# Fitting a helical minibinder to ribosomal protein bL21

The surface this binder covers consists of strands bearing valine, methionine and phenylalanine side chains, bordered by charged residues and glycine-rich loops. It belongs to bL21, a protein of the large subunit of bacterial ribosomes.

Target sequence: MFAVIETGGKQVRVHVGDVVKLDTLPGDVGGEIVFDRVLMLGGSEGDAGDDTRVGSPTVDAATVRGSIVEHGRHKKIHIYTYKPRQNSNRKRAGHRQNYTAVKIESIDG

Starting binder, with two helices and 70 residues: QEHEEEERRLREMIRFLQRMIRRLRRKLRRGAKSGSMSAARFRRLSNMLKNLKFILRTTIRQLEEAEAQQ

In silico complex, binder last:
């Protein structure tokens, strides 16, 4: 059984037991988080079968629950917002993206 | 890199949605030709197809936006 949830404006496909890194969400590590914007629910393997439901835009009464496993920041990456070499007066701009890692505990609907 | 992984995930979602749409269209065509599909089931699957197309369009827009920010 899978779900496609919408969080932070992104569509993420999840199964129970998955750990997913999402845009920062509120709550303490170990705390429950509830995703109530469920775009799809489907049976095993993610095929569009008779037990598949697709929302308009969300599936009513569908809920995905998870637990927060960590809050963190992605490692600094070299962001090449400039062309190297040519007219580059580049300075390293450290852009760090915050994330919340969530373990998917249940999909109800 | 995070941008490359985001685009990869969006492309994988697009391929997934396209497979679901293709399979659903096939079911609808077979049901219409055989006449074995109830009117209620045909309507439900047609609405599902419509909603899948909306999700696909939204996901494609997000990929285009992510590519434009590179």
């Amino acid at each position: 059984m899978f779900a496609v949830i919408e969080t932070g404006g992104k569509q993420v496909r999840v199964h129970v037991g998955d750990v997913v890194k999402l845009d920062t969400l509120p709550g303490d590590v170990g705390g429950e988080i509830v995703f109530d914007r469920v775009l799809m629910l489907g049976g095993s393997e993610g095929d569009a079968g008779d037990d598949t439901r697709v929302g308009s835009p969300t599936v009513d009464a569908a809920t995905v629950r998870g637990s927060i496993v960590e809050h963190g920041r992605h490692k600094k990456i070299h962001i090449y917002t400039y062309k190297p070499r040519q007219n580059s007066n580049r300075k390293r701009a450290g852009h760090r993206q915050n994330y919340t890692a969530v373990k998917i505990e249940s999909i109800d609907g | 890199q995070e941008h490359e992984e985001e685009e990869r995930r969006l492309r994988e979602m697009i391929r997934f949605l396209q497979r679901m749409i293709r399979r659903l269209r096939r079911k609808l065509r077979r049901g219409a030709k055989s006449g074995s599909m109830s009117a209620a089931r045909f309507r439900r699957l047609s609405n599902m197809l419509k909603n899948l197309k909306f999700i696909l369009r939204t996901t494609i827009r997000q990929l285009e936006e992510a590519e434009a920010q590179q």

All structures here are computed, and so is each verdict on whether a substitution strengthens, weakens or preserves binding; nothing is measured. Each variant is built on the running best and compared with it. Substitutions are always in the binder.

## 1. E2T and K27N

Q: Binder Glu2 rests on target His74, and binder Lys27 hydrogen-bonds to the target's Ala48 backbone. What happens when both shrink?

A: The pair is predicted to be harmless, but is not kept. Thr2 still meets target His74, while Asn27 finds no lasting partner, suggesting that the lysine's bond is dispensable here.

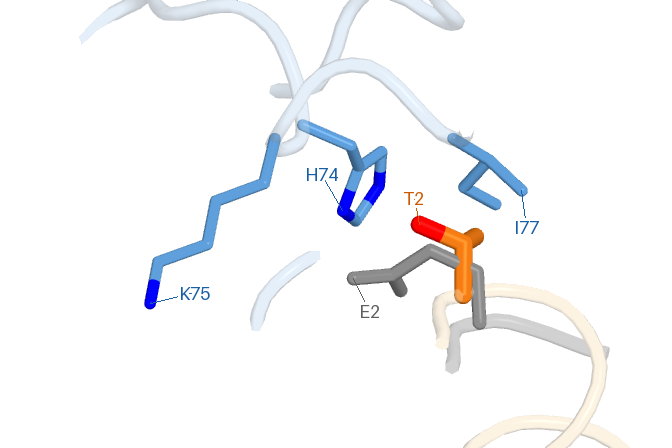
E2T near target His74, Lys75 and Ile77, with the old side chain gray, the new one orange and target residues blue. Throughout, dashed lines are the polar contacts of just the one model drawn; the text counts only contacts that most of the models share.

## 2. R23N and I55L

Q: Binder Arg23 forms a salt bridge with target Asp47, and binder Ile55 lies against target Met40. How do asparagine and leucine compare?

A: Predicted binding is stronger, and both are kept. Asn23 hydrogen-bonds to the target's Gly46 backbone, binder Met20 gains contact with that glycine, and Leu55 only grazes the target. The shorter residue at 23 may let the loop settle closer.

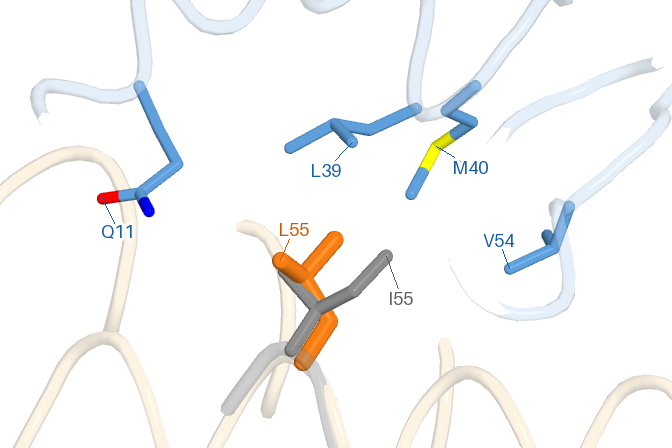
I55L beside target Gln11, Leu39, Met40 and Val54.

## 3. M48F and L52Y

Q: Binder Met48 covers target Thr52 and Val54, while binder Leu52 covers target Met40 and Val54. What if both become aromatic?

A: The predicted effect is strongly negative, with no reliable bound arrangement emerging. Two rigid rings may crowd this patch.

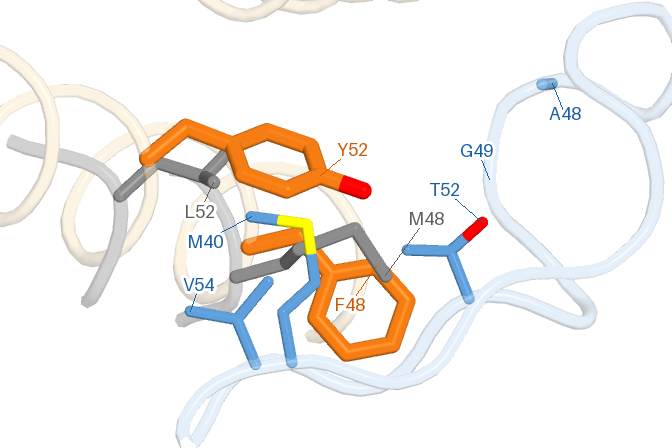
M48F and L52Y near target Met40, Thr52 and Val54.

## 4. E2D and N23F

Q: Binder Glu2 now brushes target Ile77 and Gln97, and binder Asn23 bonds to the target's Gly46 backbone. What do aspartate and phenylalanine bring?

A: This variant is computed to be unfavorable. Asp2 hydrogen-bonds to target His74 and Phe23 lies on target Asp47 and Ala48, but the Gly46 contacts of binder positions 20 and 23 vanish, as does binder Lys27's backbone bond. The ring may displace the loop.

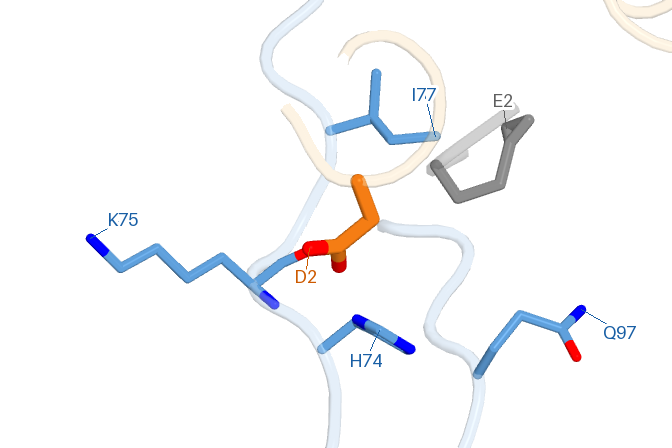
E2D near target His74, Ile77 and Gln97.

## 5. E2F and F16M

Q: Binder Glu2 makes only glancing contact, whereas binder Phe16 touches target Phe2, Arg13, Met40, Glu45 and Gly46. What if position 2 gains a ring and 16 becomes methionine?

A: The pair is predicted to be helpful and joins the running best. Binder Phe2 lies against target His74, Met16 retains target Phe2 and Arg13, and binder Leu55 settles onto target Met40. Binder Arg19 also no longer sits near target Arg13, possibly easing repulsion.

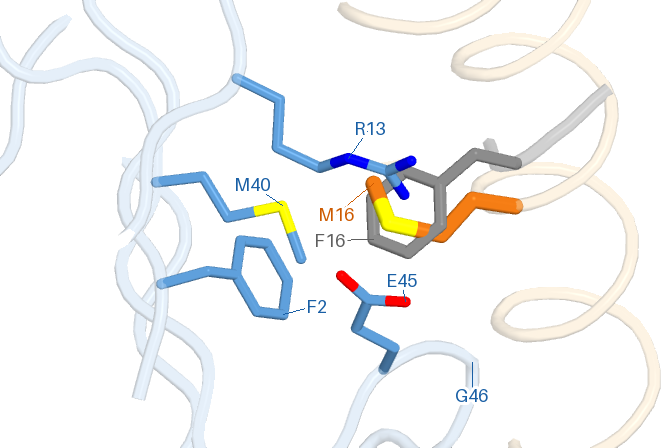
F16M among target Phe2, Arg13, Met40, Glu45 and Gly46.

## 6. E12Y and L52I

Q: Binder Glu12 skims target Arg13, and binder Leu52 spans target Met40 and Val54. How do tyrosine and isoleucine fare?

A: Predicted binding is weaker. Tyr12 leans on target Arg13 and hydrogen-bonds to target Glu45, but Ile52 loses target Met40, and binder Asn51 loses its bond to the target's Val54 backbone. Isoleucine's earlier branching may fit less well.

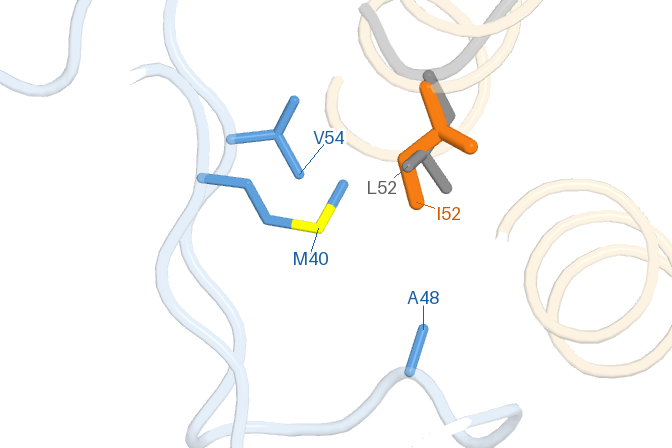
L52I near target Met40, Ala48 and Val54.

## 7. R41F and L55F

Q: Binder Arg41 pairs with target Asp50, and binder Leu55 sits on target Met40. What follows from two phenylalanines?

A: The predicted effect is negative. Phe41 cannot form the salt bridge. Phe55 touches target Leu39 and Met40, but binder Leu52 loses that methionine, and binder Lys27 and Gln62 lose backbone bonds. Lost charge, added bulk or both could be responsible.

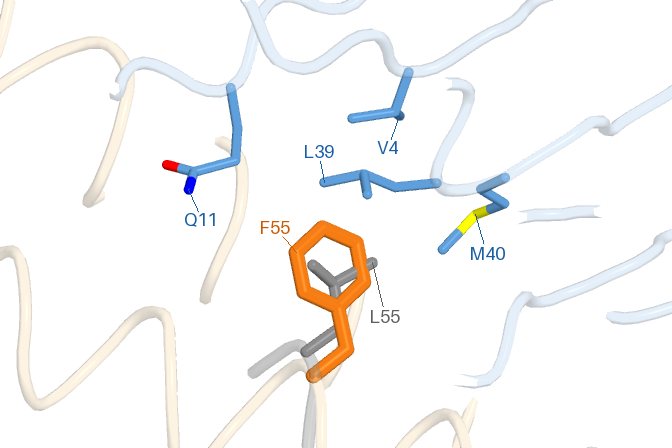
L55F near target Val4, Gln11, Leu39 and Met40.

## 8. E12I and L52Q

Q: Binder Glu12 lies at the edge of target Arg13, and binder Leu52 on target Met40 and Val54. What if the first turns nonpolar and the second polar?

A: Predicted binding is far weaker, and the model cannot place the binder confidently. Glutamine's amide probably suits this oily patch poorly, although Ile12 may contribute.

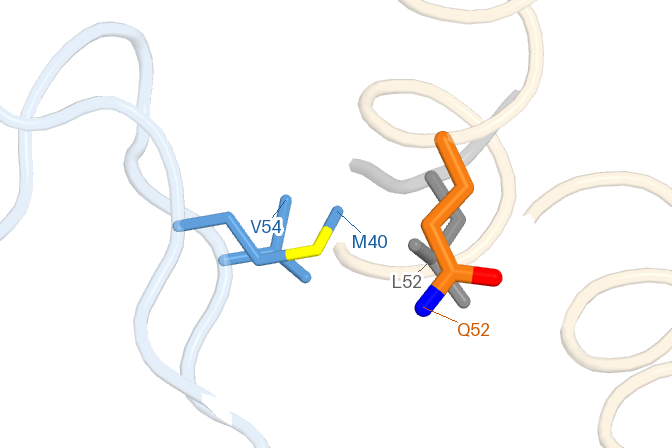
L52Q beside target Met40 and Val54.

## 9. M13L

Q: Binder Met13 contacts target Val4, Gln11 and Val12. How does leucine alone compare?

A: It is computed to be favorable and is kept. Leu13 retains target Val4 and Gln11, and binder Asn51 regains a hydrogen bond to target Ser56, though binder Gln62 loses one. Leucine's compact shape may seat the helix better.

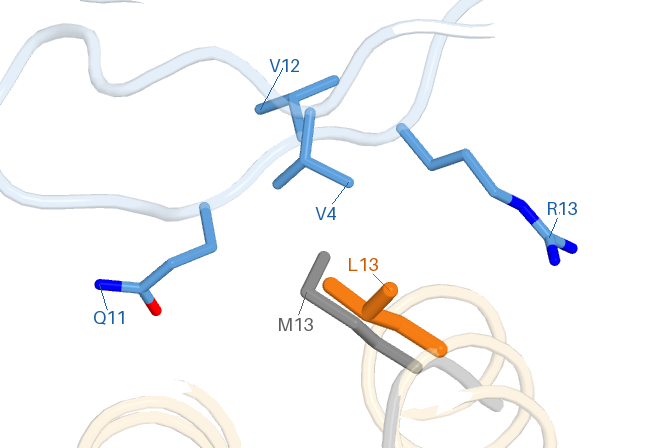
M13L near target Val4, Gln11, Val12 and Arg13.

## 10. H3F

Q: Binder His3 lightly touches target Ile77. What does phenylalanine do here?

A: Predicted binding is essentially unchanged, so histidine stays. Phe3 meets target His95, a peripheral contact that apparently adds little.

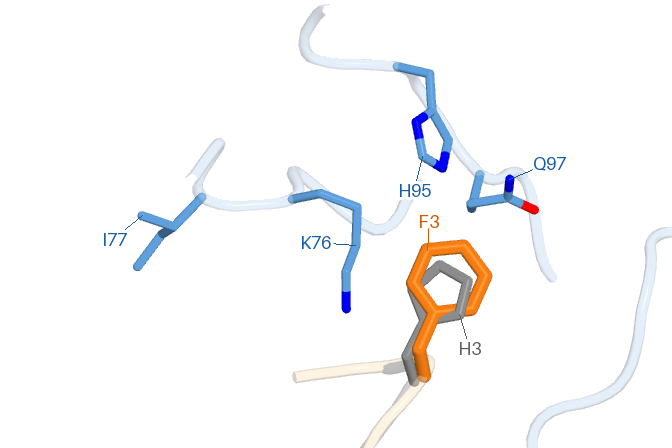
H3F near target Ile77, His95 and Gln97.

## 11. N51L and T58D

Q: Binder Asn51 hydrogen-bonds to the target's Val54 backbone and to its Ser56, while binder Thr58 grazes target Gln11. What comes of leucine and aspartate?

A: Together they are predicted to be harmful. Asp58 remains marginal. Leu51 touches both of asparagine's partners but cannot replace the hydrogen bonds, and binder Met48 slips off target Val54, losses that may explain the decline.

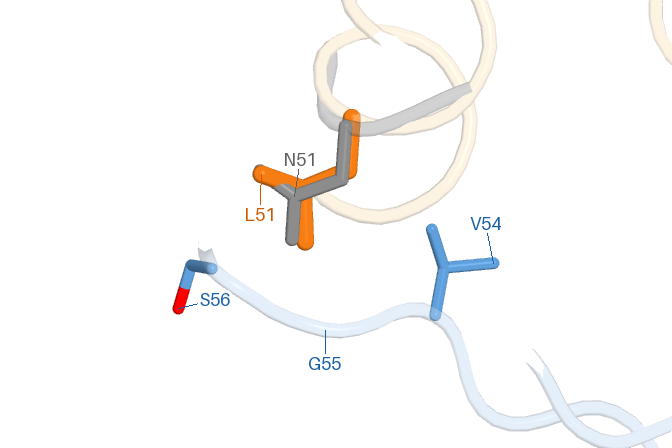
N51L beside target Val54, Gly55 and Ser56.

## 12. E6A and R44N

Q: Binder Glu6 forms a salt bridge with target Lys10, and binder Arg44 with target Asp50. What if both become neutral?

A: Predicted binding is weaker. Neither replacement holds a steady contact, suggesting that at least one of these charge pairs matters.

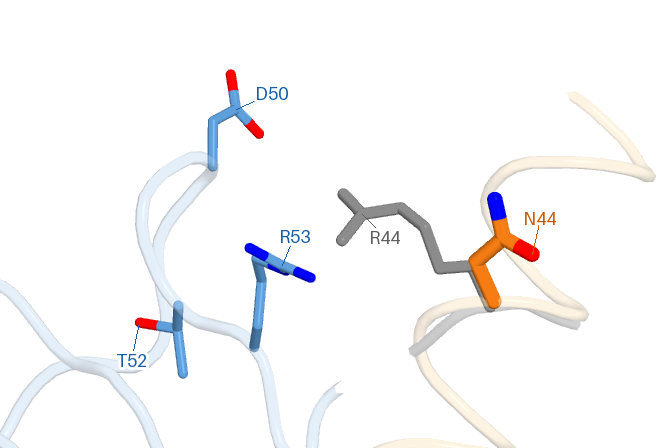
R44N near target Asp50, Thr52 and Arg53.

## 13. R19F and N51L

Q: Binder Arg19 just reaches target Gly46, and binder Asn51 bonds to target Val54 and Ser56. How does leucine at 51 fare with phenylalanine at 19?

A: The combination is computed to be unfavorable. Phe19 rests on target Gly46, but position 51's hydrogen bonds disappear again, along with binder Met48's contact with target Val54. The repetition casts suspicion on Leu51 without isolating it.

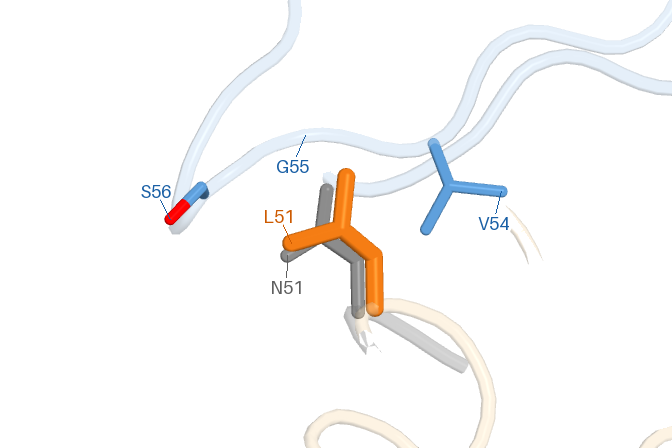
N51L against target Val54, Gly55 and Ser56.

## 14. A66I

Q: Binder Ala66 has no stable contact with the target. What does isoleucine change?

A: The predicted effect is positive, and Ile66 is carried forward. It has no stable contact either. Binder Leu10 now meets target Gln11, but the contacts do not clearly explain the gain.

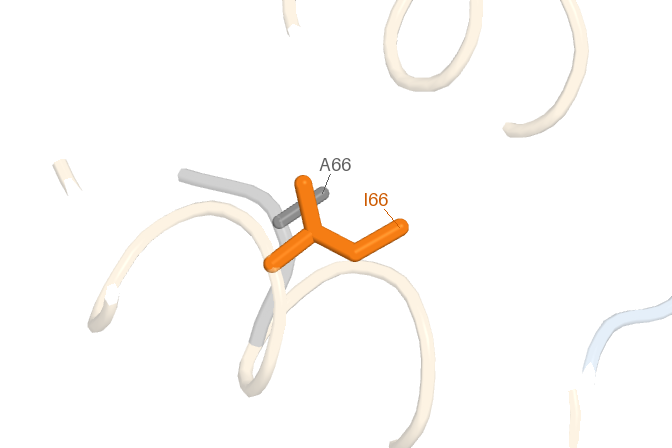
A66I, with no target residue close enough to draw.

## 15. Q1S and L10Y

Q: Binder Gln1 brushes target Ile77, and binder Leu10 lies on target Gln11. What happens with serine and tyrosine?

A: Predicted binding is stronger, and both enter the running best. Ser1 has no steady partner, while Tyr10 hydrogen-bonds to target Gln11, including its backbone. Tyrosine's hydroxyl, a group leucine lacks, is a plausible source of the gain, though it is not tested alone.

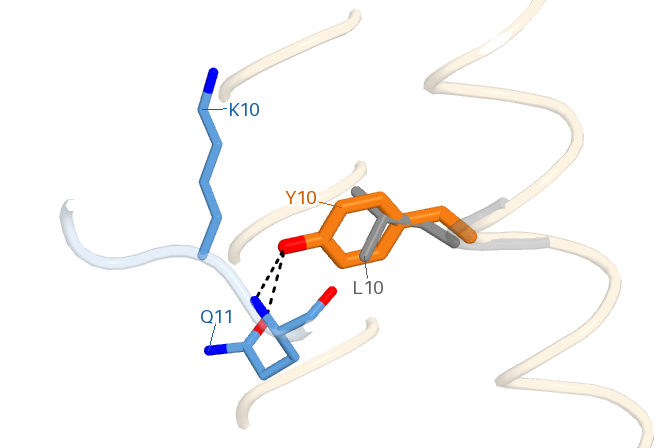
L10Y beside target Lys10 and Gln11.

## 16. M20L and N51L

Q: Binder Met20 contacts target Met40 and Gly46 through Ala48, and binder Asn51 bonds to the target's Val54 backbone. What do two leucines do?

A: They are predicted to be harmless, but are not adopted. Leu20 shifts to target Glu45 through Asp47, and Leu51 loses the backbone bond. Binder Arg19 gains a bond to the target's Glu45 backbone, which may compensate.

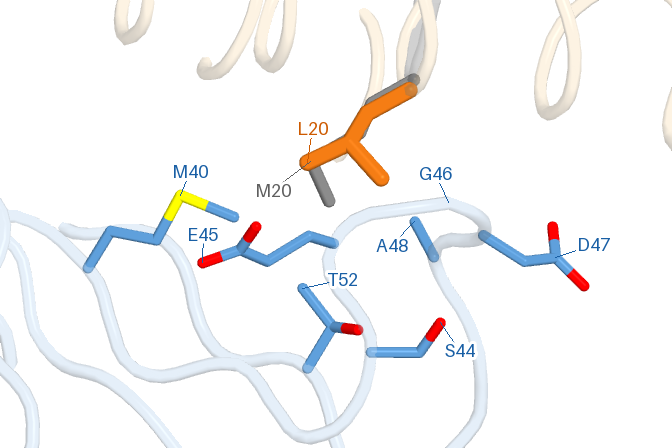
M20L near target Met40 and the loop from Ser44 to Ala48.

## What the predictions favor

The overall best is variant 15, carrying Q1S, E2F, L10Y, M13L, F16M, R23N, I55L and A66I. Its interface is confidently modelled, and its predicted binding is far stronger than the starting design's.

Final sequence: SFHEEEERRYRELIRMLQRMIRNLRRKLRRGAKSGSMSAARFRRLSNMLKNLKFLLRTTIRQLEEIEAQQ

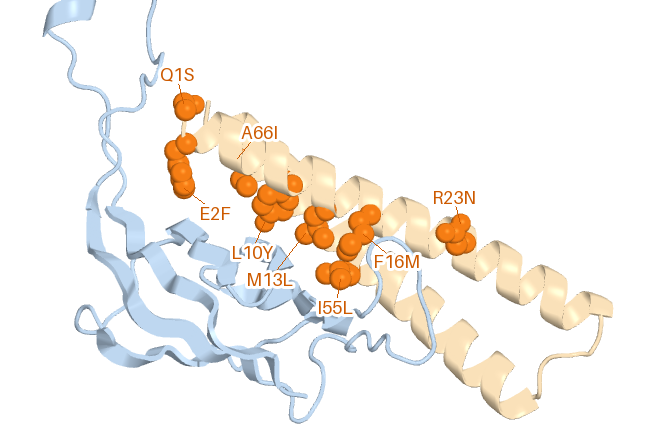
The final complex, with the target pale blue, the binder pale orange and side chains that differ from the start as orange spheres.

The predictions favor a nonaromatic, hydrophobic center: binder Leu13 on target Val4, Met16 and Met20 around target Met40, and Met48, Leu52 and Leu55 across target Val54 and Met40. Around it, they favor polar partners: binder Tyr10 for target Gln11, asparagine at 23 near the target's Gly46 loop, and, less strictly, Asn51 for the target's Val54 backbone. Opposite charges complete the rim, with binder Glu6 facing target Lys10 and binder Arg41 and Arg44 facing target Asp50. A ring at binder position 2 is accommodated beside target His74.

Since most substitutions come in pairs, the cautions are provisional: avoid replacing binder Leu52, adding rings at binder positions 23, 48 or 55, or stripping away the salt bridges to target Lys10 and Asp50.